Side-chain changes in a nanobody designed against a bacterial acetyltransferase

The target is an acetyltransferase from Alphaproteobacteria, possibly a single domain of it: MTFSIRPATPADACHLPGVERSAAQVFRTVPELAWLAEGEVLPIEAHHACMEQHACWVAVDGHDRPLGFLSAERCGRDLHILEMSVARQVQGRGLGYRLLACAVAGAREHGLSGLTLTTFCTVAWNAPFYRKAGFHIIAPSALEPHLAARLRQEAEAGFGPGTRCAMRRDVTG

The starting binder is a 114-residue nanobody: QVQLVESGGGLVQAGGSLRLSCAASGSLSDFDLVGWYRQAPGKQRELVAAIFLNGDPDYADSVKGRFTLSRDNAKNTVYLQMNSLKPEDTAVYYCNVDGTKEYWGQGTQVTVSS

Modelled complex:
Amino acid sequence: MTFSIRPATPADACHLPGVERSAAQVFRTVPELAWLAEGEVLPIEAHHACMEQHACWVAVDGHDRPLGFLSAERCGRDLHILEMSVARQVQGRGLGYRLLACAVAGAREHGLSGLTLTTFCTVAWNAPFYRKAGFHIIAPSALEPHLAARLRQEAEAGFGPGTRCAMRRDVTG
Amino acid sequence: QVQLVESGGGLVQAGGSLRLSCAASGSLSDFDLVGWYRQAPGKQRELVAAIFLNGDPDYADSVKGRFTLSRDNAKNTVYLQMNSLKPEDTAVYYCNVDGTKEYWGQGTQVTVSS
């Protein structure tokens, strides 16, 4: 099966919650995070908002069915990744990296200086995965207000202390 | 438009080495991600190795320690050095670049005999 990456269209939005729920099943392999497999997903209207900013991409199969996505929004000088998900059955095939490459190109096209996200610091498909893509963990003392607020919201939602981090990649060049 | 042309494939005995090259018709520095994929008969295409501009290379578990990916932006070429080859490495190998658009090479056959 061959996959293509393309900008998302409004017709894709209704499929993306299902892709995120499928992707979240990987959390069942980490006992302390298994509760995330049943957690809330980014709603359709959030994906529409990302599409309005030209900051949503999908990975599609040969029938143009979305099996992965990256949805982002502009925050200051950076493009903030709200969610990147790849359906469980097609994980481990490089689709996350290809979606990130599109986001880097999109940030440059918008004249932005970087990409940001929040993720688990030590889970293999999280921070270590993003380090390979040129992201670095932002020290708490250097957090911009938007990222600090997001980490506080995550802590209020039940994430354990010190388990989440903010990361940034520079895209100027 | 960018064309990618793979070369360096062929037949080699187990334990041998091959170096694959992927020549790009345009500037590789325009593409944040370059990679090598492979597809064995009856299998799905899988990622072998990938590297972001200013990132570190990442490898499939099955090839770590044996394969080395490099990109030479000045020569617009991507390389895959394949050492200690095994029969299970037999596949068509594809070069890929991603950015604003994605491009794929035509593939080069690697066959490892036991």

The site centres on a helical stretch of the target, where Y97, L100, A101 and V104 offer a largely nonpolar surface, with A133 nearby and the basic R98, R108, K132 and R169 around it. The binder meets the nonpolar part with L33 and F52, and the basic residues with D32, D58, D98 and E102. Both chains are numbered sequentially, without an antibody numbering scheme.

All structures and effects on binding are computed, and none is measured. Each mutant changes the binder and is compared with the baseline, the best design up to that point.

With N to R at position 96, in CDR3, the binder is predicted to hold the target far more loosely. The original asparagine only grazes target R98, and the mutant has no reliable pose. A long, positive side chain beside another arginine may bring both crowding and repulsion.

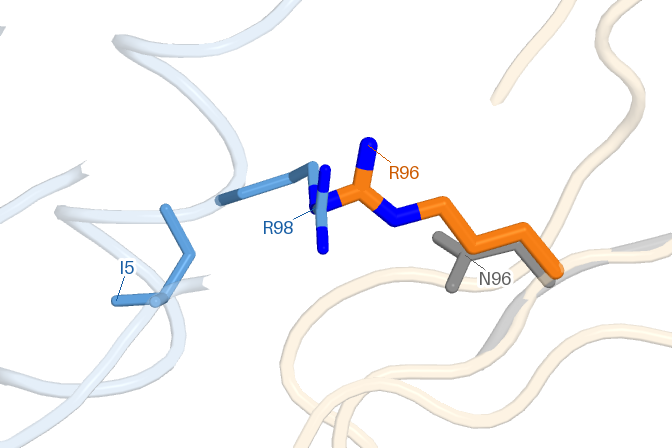
N to R at position 96, overlaid on the baseline pose near target I5 and R98, with the old side chain gray, the new one orange and target residues blue. Here and below, any dashes link polar atoms that lie close in one sampled model; the text counts only contacts that most of the models share.

Given F to Y at position 52, in CDR2, predicted binding drops sharply. The phenylalanine lies against target Y97, L100, A101 and A133, whereas the tyrosine mutant cannot be placed with confidence. The only addition is a hydroxyl, which suggests that this patch has little room for extra length or polarity.

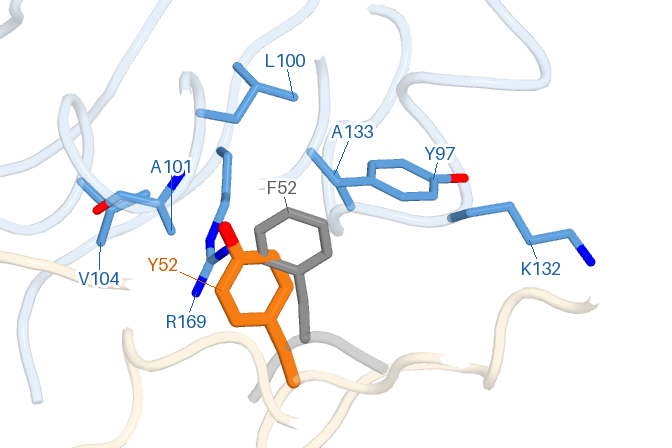
F to Y at position 52, overlaid on the baseline pose among target Y97, L100, A101 and A133.

Changing N to V at position 96 should greatly weaken binding. No dependable complex emerges, and the asparagine's marginal contact with target R98 does not explain why. Since a small nonpolar residue fares as poorly as a large charged one, the asparagine may matter for the binder's own shape.

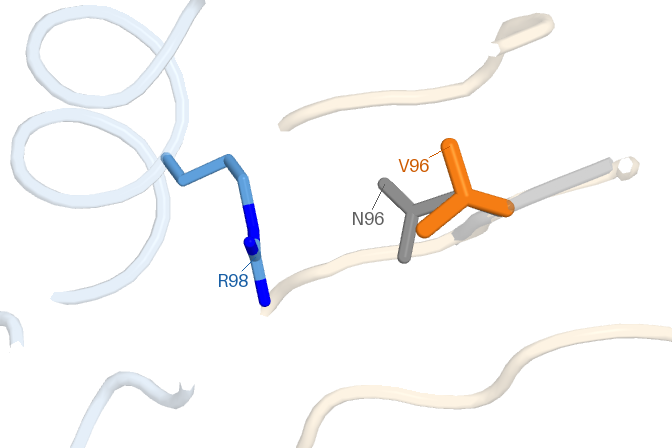
N to V at position 96, overlaid on the baseline pose beside target R98.

The mutant with P to Q at position 57 and G to Q at position 99 falls far below the baseline in predicted binding. In the baseline, P57 in CDR2 makes a backbone hydrogen bond to target K132, and G99 in CDR3 skims target A101, C102 and A105. The mutant's pose is uncertain. Proline and glycine both influence loop shape, so either loss could be responsible.

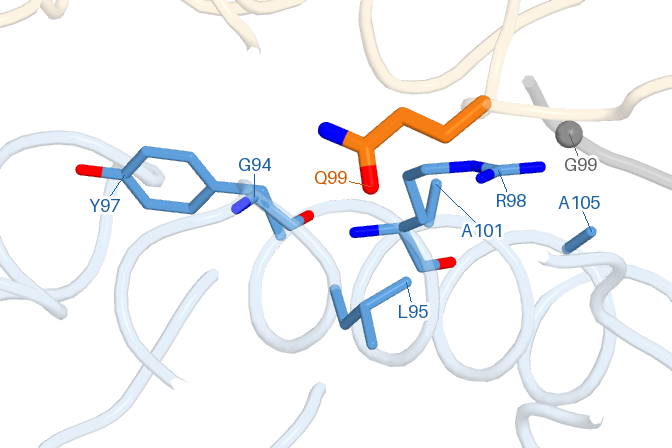
G to Q at position 99, overlaid on the baseline pose near target R98, A101 and A105.

With L to V at position 33, in CDR1, the modelled association is much looser. Leucine rests against target Y97, R98 and A101, while valine yields no trustworthy pose. Valine is still nonpolar, but it is shorter and branches next to the backbone, so it may not fill the same space.

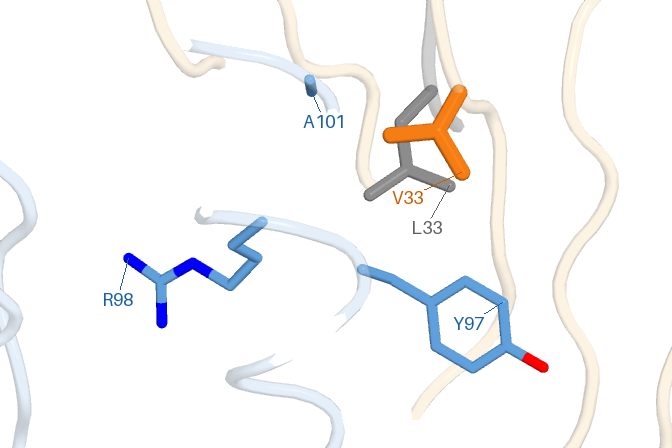
L to V at position 33, with target Y97, R98 and A101.

Given F to V at position 52 and G to N at position 99, expected binding falls steeply. The complex is not confidently modelled. One change shrinks the side chain covering target Y97, L100, A101 and A133, and the other adds bulk close to the helix, but this mutant cannot separate their effects.

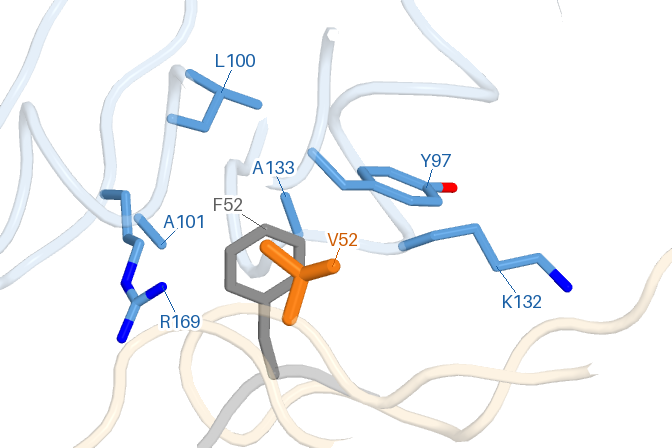
F to V at position 52, overlaid on the baseline pose among target Y97, L100, A101 and A133.

Changing F to Q at position 52 and D to E at position 58 should weaken binding greatly. Binder D58, in CDR2, hydrogen-bonds to target Y97 and forms a salt bridge with target K132, lying against both. Glutamate keeps the charge but lengthens its reach, while glutamine brings a polar amide to the nonpolar patch. Either could account for the lack of a credible pose.

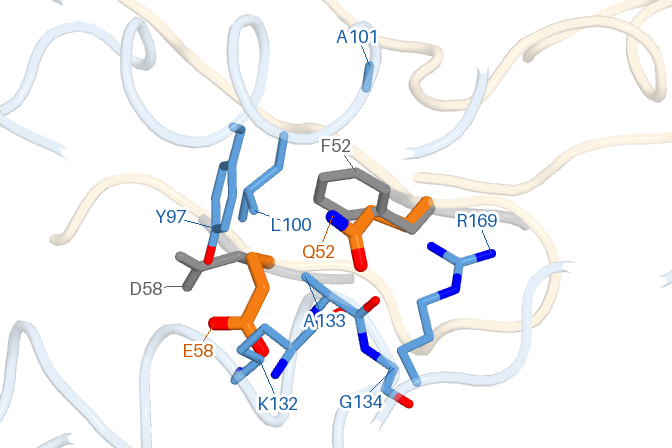
F to Q at position 52 and D to E at position 58, overlaid on the baseline pose near target Y97, L100, A101 and K132.

The mutant with L to S at position 33 is predicted to trail the baseline by a wide margin. Its placement is unresolved. Serine is small and polar, and probably cannot replace the leucine's packing against target Y97, R98 and A101.

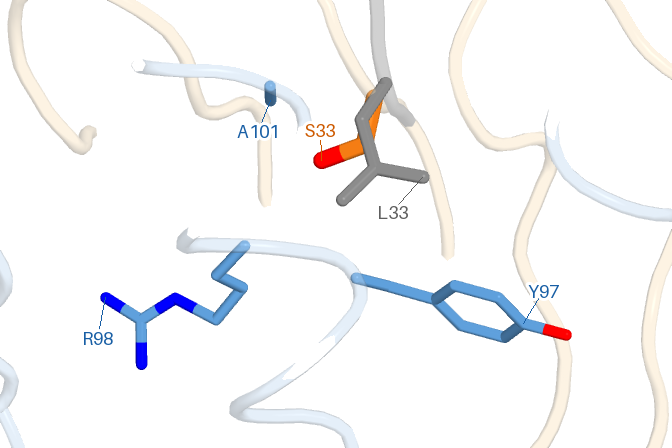
L to S at position 33, overlaid on the baseline pose beside target Y97, R98 and A101.

With F to M at position 52, the binder is predicted to hold the target more tightly, and this mutant becomes the baseline. Methionine touches the same target residues as phenylalanine: Y97, L100, A101 and A133. Its flexible, nonpolar chain may fit them more closely than a rigid ring, although the contacts alone do not show this. Elsewhere, binder D56 gains packing on target K132, binder K64 comes near that like-charged lysine, and binder L47 leaves target G94.

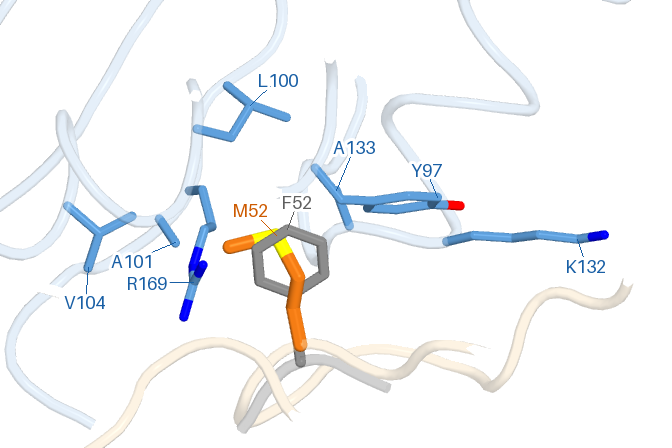
F to M at position 52, with target Y97, L100, A101 and A133.

Given P to M at position 57 and G to I at position 99, computed binding drops heavily. In this baseline, P57 only brushes target K132 and G99 remains at the edge of contact with the helix. The mutant has no reliable pose, which the loss of such light contacts does not explain. Altered loop shape or crowding is possible at either position.

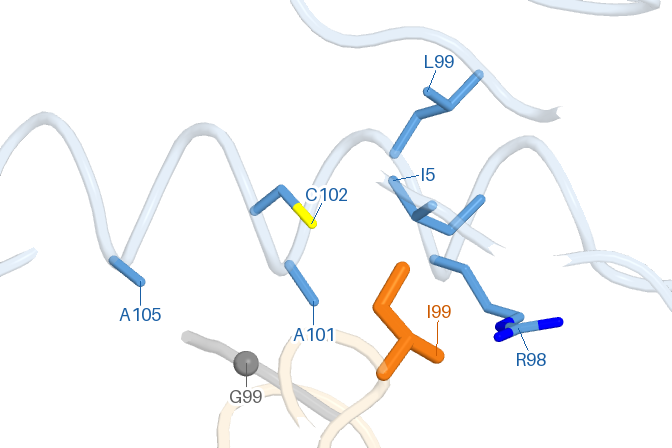
G to I at position 99, overlaid on the baseline pose near target A101, C102 and A105.

Changing L to I at position 33 should make binding much weaker. Isoleucine matches leucine in size and nonpolar character, yet no convincing complex results. Together with valine and serine, this suggests that packing on target Y97, R98 and A101 depends on leucine's particular shape.

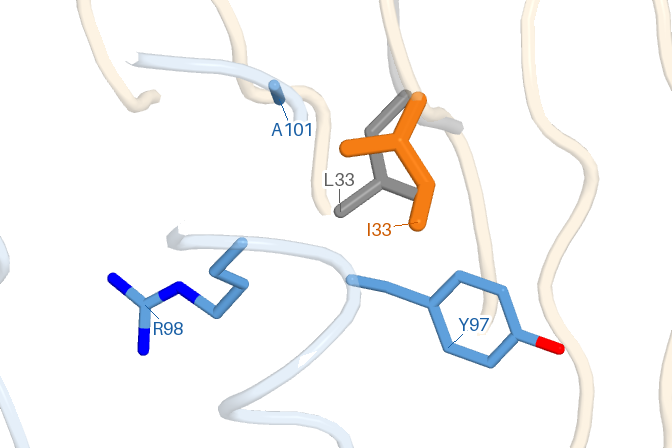
L to I at position 33, overlaid on the baseline pose beside target Y97, R98 and A101.

The mutant with L to S at position 53 and N to E at position 54, both in CDR2, surpasses the baseline in predicted binding and replaces it. The backbone hydrogen bond from L53 to target R169 gives way to a glancing contact from serine. Position 54, which hardly reached target G134, now lies against R169, and binder D56 loses its packing on target K132. An acid beside an arginine is plausibly favorable, but no salt bridge appears, and neither change can be credited alone.

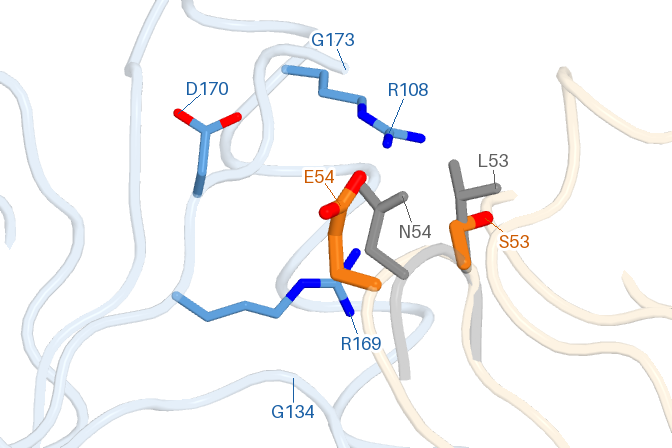
L to S at position 53 and N to E at position 54, with target R108, G134 and R169.

With D to G at position 32 and D to L at position 56, predicted binding is looser. D32, in CDR1, lies against target V104 and forms salt bridges with target R108 and R169, whereas glycine merely grazes target A101. L56 keeps the backbone hydrogen bond to target K132 and adds packing there. Binder S53 gains hydrogen bonds to R169 as binder E54 loses its packing on it. The missing salt bridges are the likeliest cost, though the changes are not tested separately.

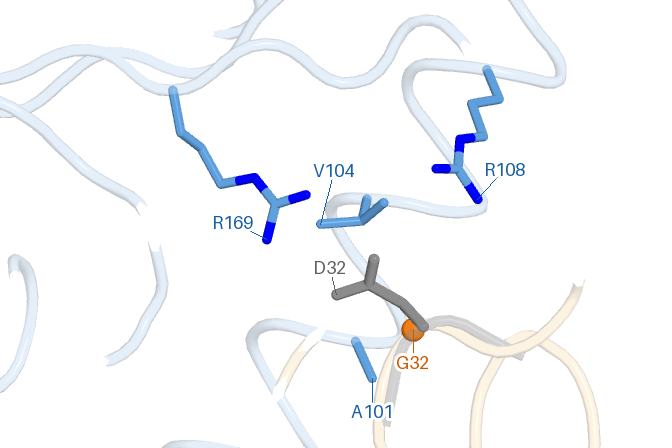
D to G at position 32, with target A101, V104, R108 and R169.

Given L to I at position 33 and M to V at position 52, expected binding declines steeply. Both residues that cover target Y97 and A101 now branch next to the backbone, and the pose is uncertain. The isoleucine already carries a large predicted penalty alone, so this mutant says little about the valine.

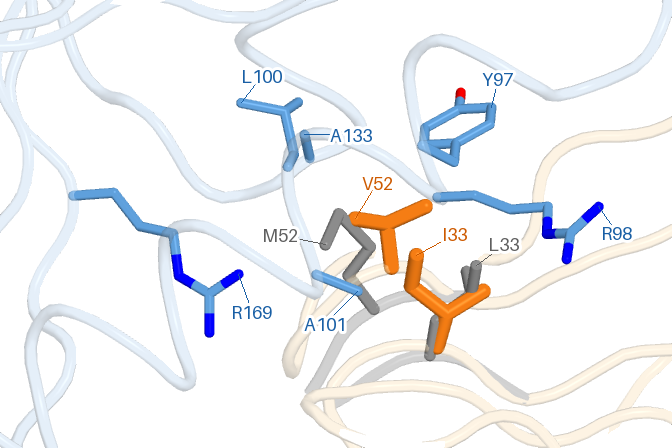
L to I at position 33 and M to V at position 52, overlaid on the baseline pose near target Y97, R98, L100 and A101.

Changing D to V at position 98, in CDR3, should strengthen binding, and this mutant becomes the baseline. The aspartate lies against target R98 and forms a salt bridge with it. Valine gives up the bridge but packs on both R98 and target A101, so nonpolar contact appears to be worth more here, perhaps because binder E102 still pairs with R98. E102 also gains a hydrogen bond to the backbone of target I5, while binder L47 loses contact with target R93.

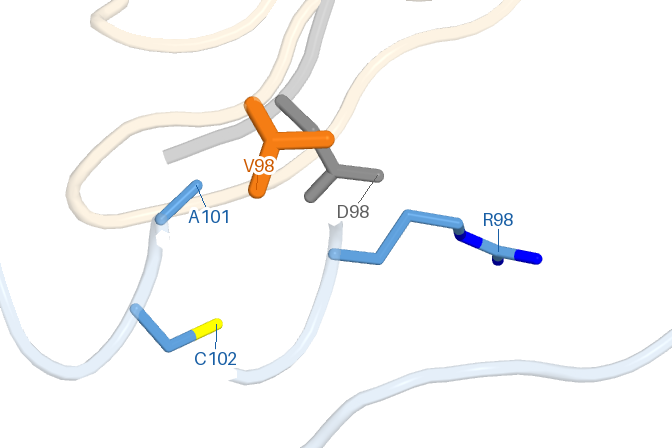
D to V at position 98, with target R98, A101 and C102.

The mutant with G to V at position 99 stands far below the baseline in predicted binding. Glycine skims target A101, C102 and A105, but valine retains only a faint contact with A105. Binder D32 loses its salt bridge to target R169, and new contacts from binder Q44, L47 and S53 do not compensate. A side chain here may displace the binder or distort CDR3, which fits the earlier paired mutants carrying glutamine, asparagine or isoleucine.

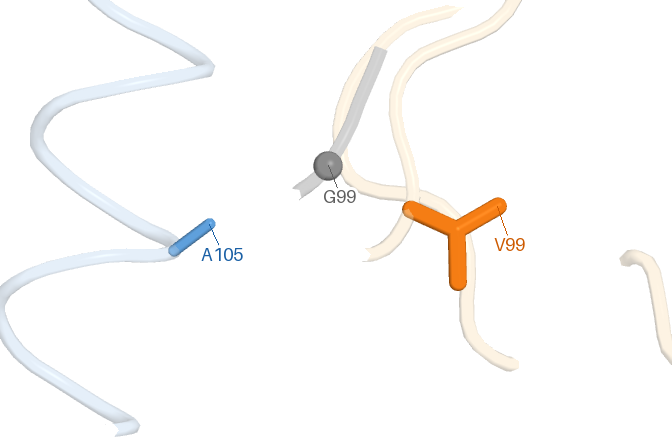
G to V at position 99, with target A105.

With M to V at position 52, the binder is expected to hold the target much more loosely. Valine keeps target Y97 and A133 but no longer reaches L100 or A101. The binder also loses the D32 salt bridge to target R108, the E54 packing on target R169 and the D56 backbone bond to target K132, while its Q44 gains a hydrogen bond to the backbone of target M1. A short residue here seems to unsettle the surrounding interface.

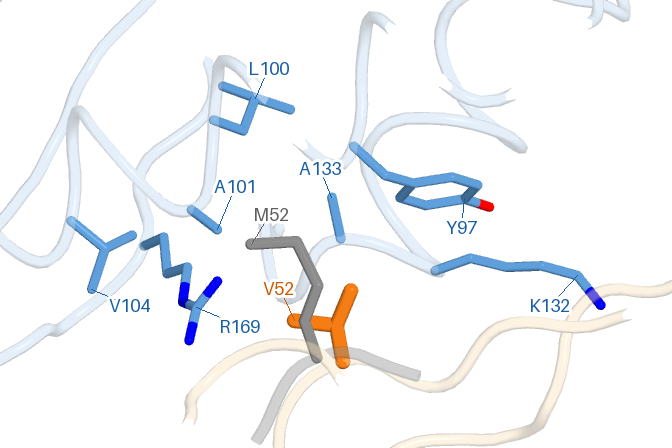
M to V at position 52, with target Y97, L100, A101 and A133.

Given V to W at position 98, predicted binding drops. Tryptophan keeps target A101 and reaches target I5 and C102, but gives up the valine's packing on target R98. Binder E102 loses its backbone bond to I5, although framework residues Q44 and L47 gain contacts. The large ring probably shifts the fit, so added nonpolar area is not enough.

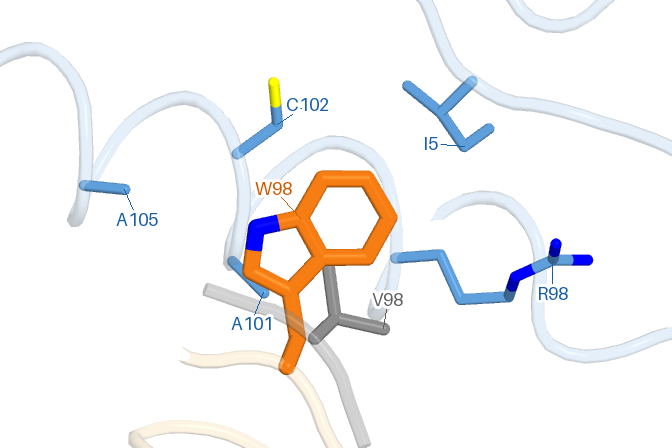
V to W at position 98, with target I5, R98, A101 and C102.

The best design carries F to M at position 52, L to S at position 53, N to E at position 54 and D to V at position 98. It is predicted to bind far better than the starting design, and its interface is modelled with confidence.

Its sequence is: QVQLVESGGGLVQAGGSLRLSCAASGSLSDFDLVGWYRQAPGKQRELVAAIMSEGDPDYADSVKGRFTLSRDNAKNTVYLQMNSLKPEDTAVYYCNVVGTKEYWGQGTQVTVSS

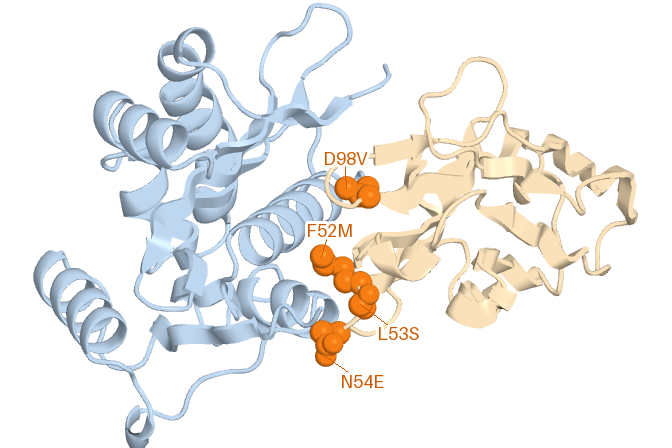
The whole final complex, with the target pale blue, the binder pale orange and the side chains that differ from the start as orange spheres.

For this target, the predictions favor a closely fitted nonpolar centre around target Y97 and A101. In the binder, that means leucine at position 33, a long, flexible methionine at 52 and a compact valine at 98. Around this centre they favor acidic binder residues facing the target's basic ones: D32 with R108 and R169, D58 with K132 and the neighboring Y97, and E102 with R98. Binder E54 beside target R169 is supported only together with S53. The support for D32 and D58 rests on contacts and paired changes, and that for E102 on contacts alone.

The predictions also favor keeping binder N96 and G99, although both scarcely touch the target. They argue against valine, isoleucine or serine at position 33, tyrosine or valine at 52, tryptophan at 98, and added bulk at 99.